User: The target is the bacterial XisI protein: MDKLNQYQTIIQDLLLEHAKTKPAYGDIEVDVSFDAERHHYQIWHTGWLQKRWVHHCPMHFTIRNNKIWLLANSTEYDLAQELVEQGVPKQDIVLGFHPSYMRELSDYAVG

The starting antibody Fv, numbered sequentially along each chain, is: VH: EVQLQQSGPELEKPGASVKISCKASGYTFTGYRMNWVKQSNGKSLEWIGNIGPHFGRTSYNQKFKGRATLTVDKSSSTAYMQLKSLTSEDSAVYYCARRAPKSSVLAYWGQGTTLTVSS VL: DIQMTQSPASLSASVGETVTITCRASKNIVKYLAWYQQKQGKSPQLLVYNAKILAEGVPSRFSGSGSGTQFSLKINSLQPEDFGSYYCQHDYMAPWTFGGGTKLEIK

A model of the two together, with the target as the first chain:
């Protein structure tokens, strides 16, 4: 079984589920952006909140060396645990938004 | 304080259907998936599956796929497990359980619901 | 699926003794092993996670050890409240599987 294809499917399904929820306020669009060639998987919020332009990526995954790197999570969801619950081993998950010394203290891989 | 309160004991006949509830309190219900565990003969523990309370997305242990149906009601912070076409092999104690905040270990358990299936 | 083989299935011991329960995983689970205690008629309670870390409130007479595929739970100086059943479980990846349990009985 190709880990890359498996992890891609898990990430895409996860982000599509989360994209079903729109922000409570504003005229905000929620879009997914999947680059399967470069392995970048993102949710984007774009639009107007009153008079402020919103352009924000609350969730961003990449795949590097058969590991899932969580590059952005500005939400309350524990996205890394959601991957584990979908069958991704903890040693194949990297909290990429943390420096290496913090990753050494986590329940996940350093790199 | 995290609490998981399960529905009471069930006595059923083969072929019947049962729905066990698990009411959660003391945490943000939509922040954690609800897990279900079967304990047979007072000994064997098996993870049945879990359900995400936000979207109702399920993950099942392959051994239980097609046997159990997991659902949630976000408005009442309650998770449910339904078993249909009961047989004597379904007699067991069923637990709901939630993971620890930073780990997938099951730190919070309901009190268990005993299901007895007999003719 | 990762199979967890726990031994012994049952064990008799006296208060004050030291006992060891073992758990073997069918593949390398690194450190991702938990131990639960279950007293008669109660739900399981977490004792140890990540192989060696005691859960909050667990007495220091309990200790976990091991990594990879071989793990142990040691209970020093058994107390009356320690009798019951013990289970290992991996939390490396779903599905989470349990060992077959060890019933610890008073001699």
């Amino acid at each position: 079984m190709d880990k890359l294809n498996q992890y891609q499917t898990i990430i895409q399904d996860l982000l599509l589920e989360h994209a079903k929820t729109k922000p409570a306020y504003g005229d905000i669009e929620v879009d997914v952006s999947f680059d399967a060639e470069r392995h970048h998987y993102q949710i984007w919020h774009t639009g107007w909140l009153q008079k402020r332009w919103v352009h924000h990526c609350p969730m961003h995954f990449t795949i590097r060396n058969n590991k899932i790197w969580l590059l952005a999570n500005s939400t309350e969801y524990d996205l890394a645990q959601e991957l584990v619950e979908q069958g991704v081993p903890k040693q194949d998950i990297v909290l990429g938004f943390h420096p290496s010394y913090m990753r050494e203290l986590s329940d996940y891989a350093v790199g | 304080e995290v609490q998981l309160q399960q529905s009471g004991p069930e006595l059923e006949k083969p072929g019947a259907s049962v729905k066990i509830s698990c009411k959660a309190s003391g945490y943000t219900f939509t922040g954690y998936r609800m897990n279900w565990v079967k304990q047979s003969n007072g000994k064997s523990l098996e993870w049945i599956g879990n359900i995400g309370p936000h979207f109702g997305r399920t993950s099942y242990n392959q051994k239980f796929k097609g046997r159990a149906t997991l659902t949630v009601d976000k408005s009442s912070s309650t998770a449910y497990m339904q078993l249909k076409s009961l047989t004597s092999e379904d007699s067991a104690v069923y637990y709901c359980a939630r993971r620890a905040p930073k780990s997938s270990v099951l730190a919070y358990w309901g009190q268990g619901t005993t299901l007895t299936v007999s003719s | 699926d990762i199979q967890m083989t726990q031994s012994p299935a049952s064990l008799s011991a006296s208060v004050g003794e030291t006992v060891t329960i073992t758990c073997r995983a069918s593949k390398n689970i690194v450190k991702y092993l938990a131990w639960y205690q279950q007293k008669q008629g109660k739900s399981p309670q977490l004792l140890v996670y990540n192989a060696k870390i005691l859960a909050e409130g667990v007495p220091s007479r309990f200790s976990g050890s091991g990594s990879g595929t071989q793990f142990s739970l040691k209970i020093n100086s058994l107390q009356p409240e320690d009798f019951g059943s013990y289970y290992c479980q991996h939390d490396y990846m779903a599905p989470w599987t349990f060992g077959g349990g060890t019933k610890l009985e008073i001699k």

Reply: All structures and outcomes here are computed predictions about the binding interface, not measurements.

User: What does heavy-chain S104→R do?

Reply: It is predicted to impair binding. Serine hydrogen-bonds to target K90, whereas the arginine variant cannot be placed reliably. A long, positive side chain may be unwelcome beside that lysine.

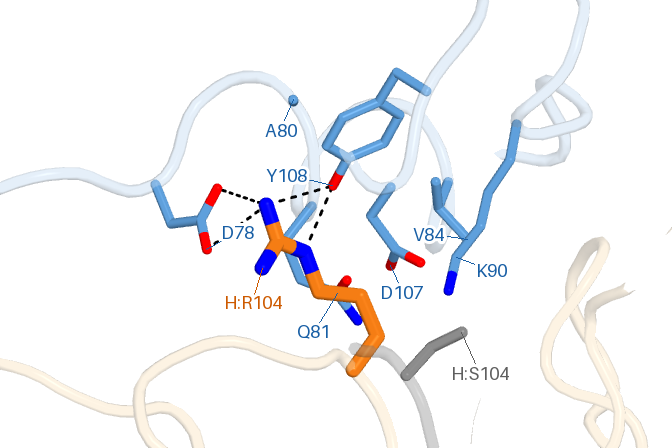
Heavy-chain S104→R near target Q81, K90 and D107, with the old side chain gray, the new one orange and target residues blue. Dashes in these pictures mark polar contacts in a single prediction; the text follows the consensus of the predictions, so the two can differ.

User: What about light-chain Y92→A?

Reply: Predicted binding is essentially unchanged. Alanine gives up tyrosine's packing against target P89 and Q91 but keeps the backbone hydrogen bond with target K90. Light-chain Y32 also stops resting against target Q91, while light-chain K31 gains a hydrogen bond to the backbone of target S106. The ring at 92 seems dispensable, but the edit is not kept.

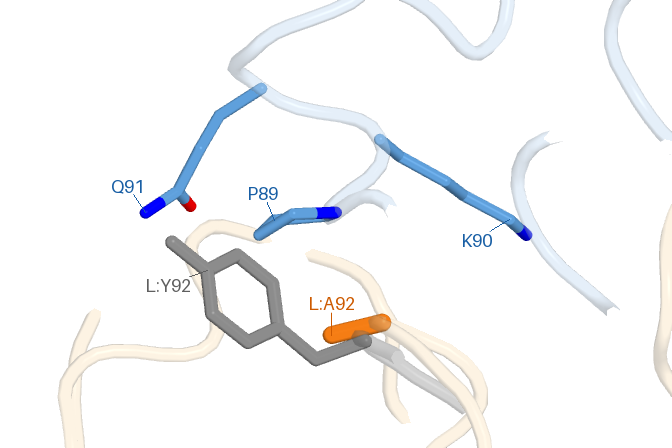
Light-chain Y92→A beside target P89, K90 and Q91.

User: And light-chain Y92→W?

Reply: This edit is predicted to impair binding. Tyrosine lies against target P89 and Q91, but no dependable arrangement emerges with tryptophan. Since alanine is tolerated, the larger ring may simply not fit.

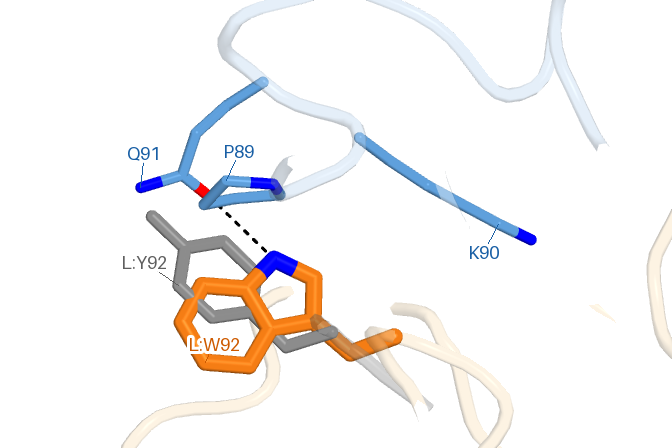
Light-chain Y92→W beside target P89, K90 and Q91.

User: How does heavy-chain R99→N fare?

Reply: Modelled binding stays about level, so R99 remains. Arginine forms a salt bridge with target D78 and lies against target Q81, while asparagine makes no lasting contact. Those interactions apparently add little overall.

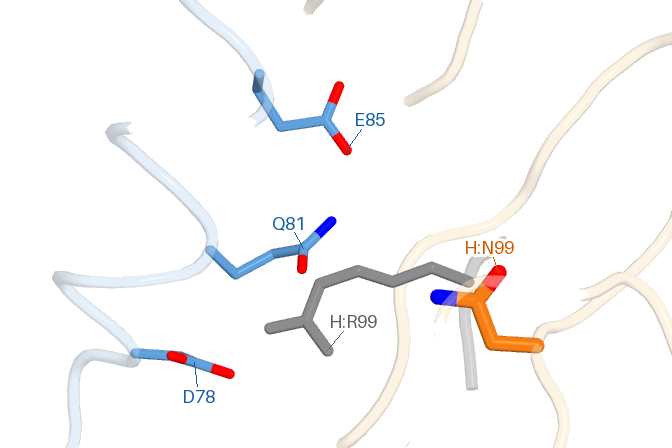
Heavy-chain R99→N with target D78, Q81 and E85.

User: What happens with heavy-chain K102→E?

Reply: The charge reversal is predicted to impair binding. Lysine only grazes target D107, and the glutamate variant's placement is uncertain. Repulsion from that aspartate is plausible, though so faint a contact is thin evidence.

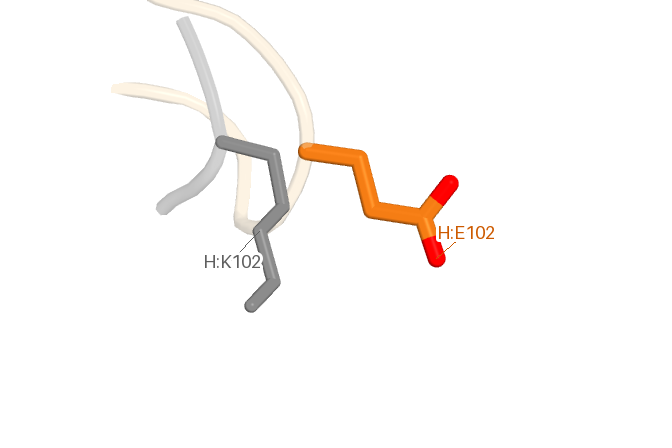
Heavy-chain K102→E, with no target residue close enough to draw.

User: What does heavy-chain G56→D do?

Reply: It is predicted to improve binding, and this becomes the best design so far. Neither residue at this CDR-H2 position holds a steady contact with the target. Elsewhere, heavy-chain S104 gains a hydrogen bond to target Q81, so the benefit may be indirect, perhaps through a shift in how the loops sit.

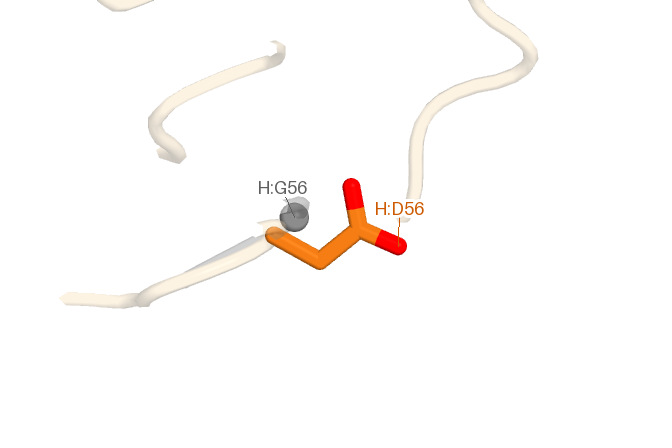
Heavy-chain G56→D, with no target residue close enough to draw.

User: On that background, what about heavy-chain S104→F?

Reply: Phenylalanine is predicted to impair binding. It cannot make serine's side-chain hydrogen bond to target Q81, and the variant has no trustworthy placement. Together with the arginine trial, this suggests that the site suits a small polar residue.

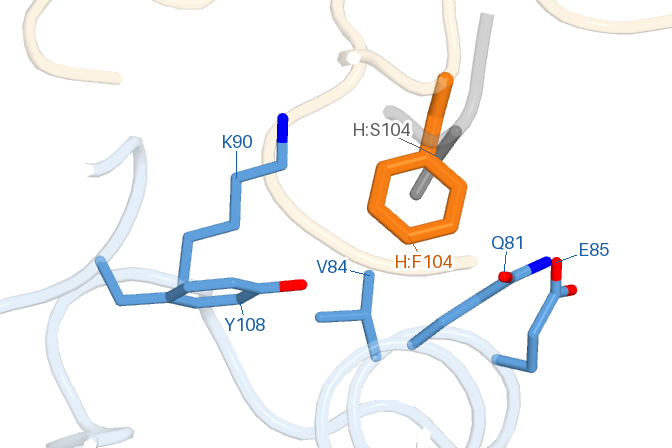
Heavy-chain S104→F among target Q81, V84 and K90.

User: And light-chain D91→Y?

Reply: That edit is predicted to impair binding too. Aspartate holds target K90 through a salt bridge and a backbone hydrogen bond, despite lying near the negative target D107. Tyrosine's contacts are unresolved, but removing the lysine's charge partner is a likely cost.

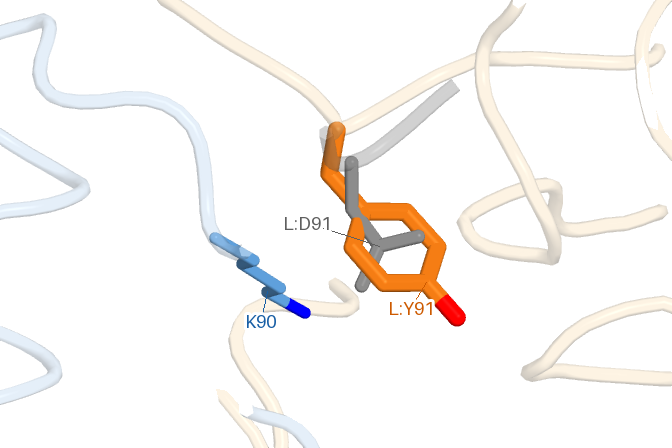
Light-chain D91→Y near target K90, with the variant laid onto the earlier design's pose.

User: How does light-chain Y92→D compare?

Reply: It leaves predicted binding much the same and is not carried forward. Aspartate keeps the contact with target P89 and the backbone pairing with K90, and adds hydrogen bonds to target Q91 and the K90 backbone. Target Q91 also gains a hydrogen bond with the light-chain N28 backbone but loses one with light-chain Y32. Tyrosine, alanine and aspartate all preserve the backbone pairing, which may matter more than their side chains.

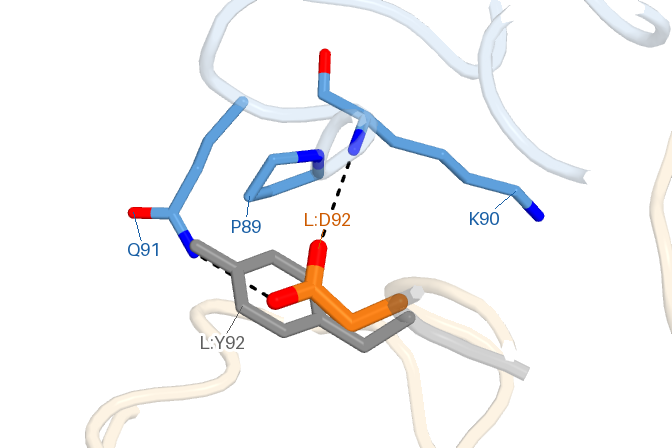
Light-chain Y92→D beside target P89, K90 and Q91.

User: What comes of heavy-chain N50→D?

Reply: It is predicted to impair binding severely. Asparagine sits just within reach of target E85, and with aspartate the complex cannot be modelled with confidence. The two side chains are nearly the same size, which points to repulsion from the glutamate.

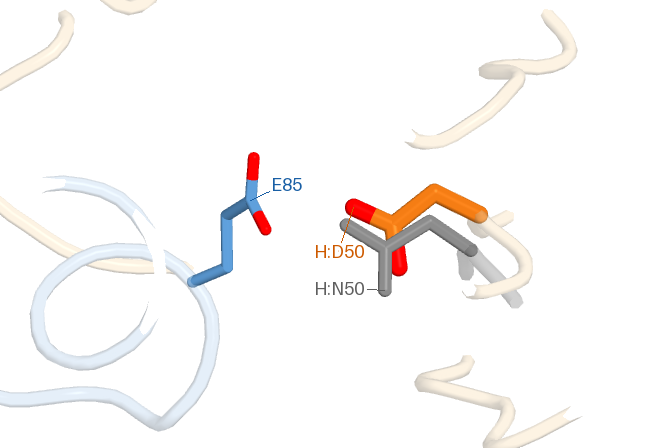
Heavy-chain N50→D next to target E85.

User: What about heavy-chain S103→Q?

Reply: No real change in binding is predicted, and serine stays. It brushes target Q81, K90 and D107, while glutamine brushes only D107. With such light contact either way, there seems little to gain or lose.

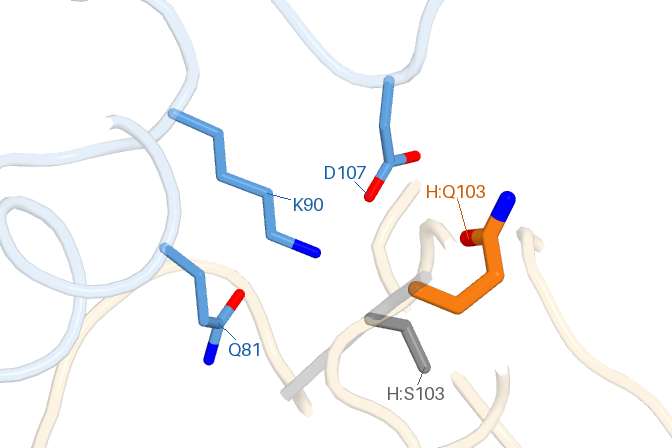
Heavy-chain S103→Q near target Q81, K90 and D107.

User: And light-chain A94→N?

Reply: This is predicted to impair binding greatly. Alanine nestles against target E85 while its backbone hydrogen-bonds to that of target V84. The asparagine variant has no reliable fit, possibly because a larger side chain prevents such a close approach.

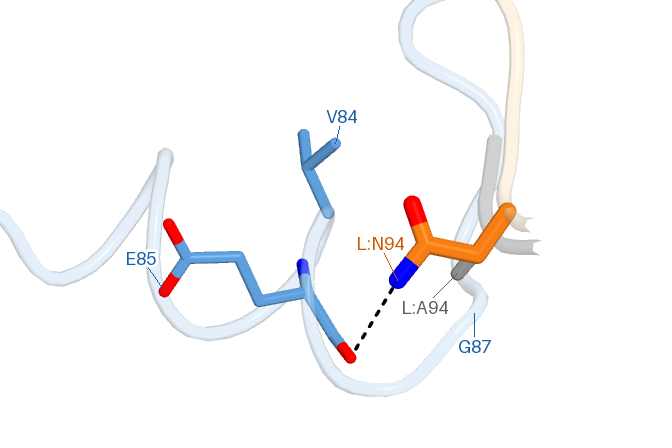
Light-chain A94→N by target V84, E85 and G87.

User: What does heavy-chain G52→D do?

Reply: It is predicted to improve binding and joins heavy-chain G56→D in the best design so far. Glycine has no stable target contact, whereas aspartate lies near the similarly charged target E82. Heavy-chain R33 also loses its salt bridge to target E85, and heavy-chain S59 its hydrogen bond to that residue's backbone. These contacts do not explain the gain.

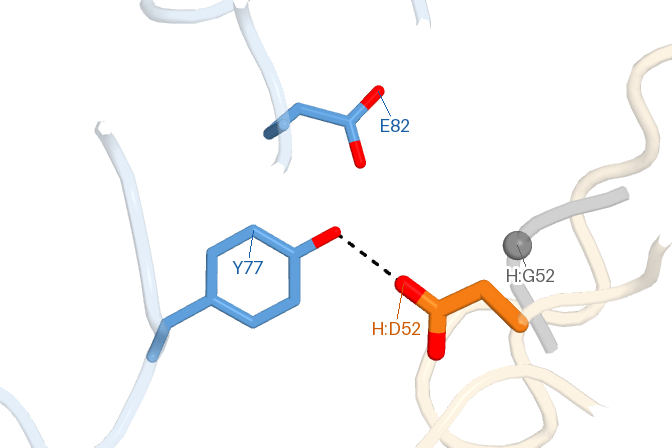
Heavy-chain G52→D near target Y77 and E82.

User: From there, how does light-chain W96→Y fare?

Reply: Tyrosine is predicted to improve binding, so it is kept. Tryptophan rests only against target V84. Tyrosine packs against target V84 and E85 and hydrogen-bonds to Q81 and E85, suggesting that a ring tipped with a hydroxyl suits this partly nonpolar, partly polar stretch of helix.

Heavy-chain S59 also settles against target E85, hydrogen-bonding to its side chain and backbone. The gain comes even though heavy-chain F55 leaves target H18 and heavy-chain R99 lets go of target D78 and Q81.

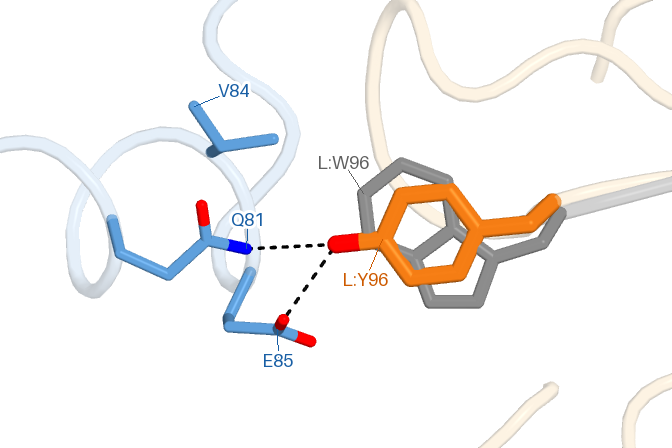
Light-chain W96→Y with target Q81, V84 and E85.

User: What about light-chain Y96→S?

Reply: Serine is predicted to impair binding sharply. Tyrosine's contacts with target Q81, V84 and E85 disappear, as does the hydrogen bond from heavy-chain S59 to the target E85 backbone. A hydroxyl alone seems insufficient without a ring to fill the space and carry it to the helix.

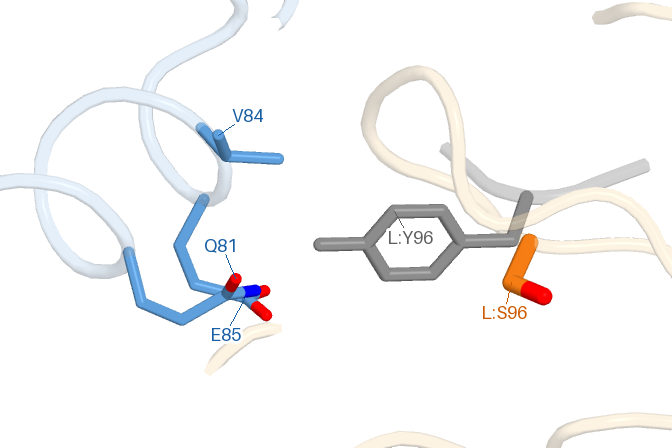
Light-chain Y96→S with target Q81, V84 and E85.

User: Which design is best overall, and what does this target want from a binder?

Reply: The best design combines heavy-chain G52→D/G56→D with light-chain W96→Y. Together these edits are predicted to improve binding greatly over the start, with a confidently modelled interface. Its sequence is: VH: EVQLQQSGPELEKPGASVKISCKASGYTFTGYRMNWVKQSNGKSLEWIGNIDPHFDRTSYNQKFKGRATLTVDKSSSTAYMQLKSLTSEDSAVYYCARRAPKSSVLAYWGQGTTLTVSS VL: DIQMTQSPASLSASVGETVTITCRASKNIVKYLAWYQQKQGKSPQLLVYNAKILAEGVPSRFSGSGSGTQFSLKINSLQPEDFGSYYCQHDYMAPYTFGGGTKLEIK

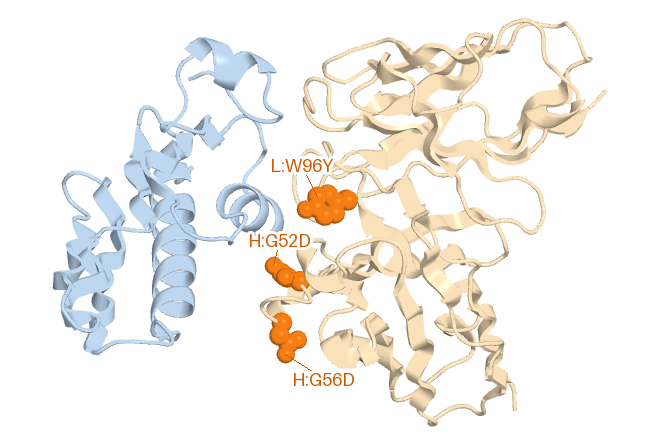
The final complex, with the target pale blue, the binder pale orange and side chains that differ from the start as orange spheres.

The predictions favor a binder that grips both the target helix at Q81, V84 and E85 and the following loop at P89, K90 and Q91. Against the helix, they favor tyrosine at light-chain 96 for packing and hydrogen bonding, and a small alanine at light-chain 94. Neutral, polar heavy-chain N50 and S59 supply hydrogen bonds to target E85. Aspartates at heavy-chain 52 and 56 are also favored, for reasons the contacts leave unclear.

At the loop, target K90 is best served by an acidic light-chain D91 and a small, polar heavy-chain S104. Light-chain Y32 and M93 also pack along this loop, though no trial tests them. Light-chain 92 pairs through its backbone and accepts tyrosine, alanine or aspartate.

The predictions argue against bulky residues at heavy-chain 104, and against acids at heavy-chain 50 or 102, near target E85 and D107. On the light chain, they disfavor tyrosine at 91, tryptophan at 92, the larger asparagine at 94 and loss of the ring at 96.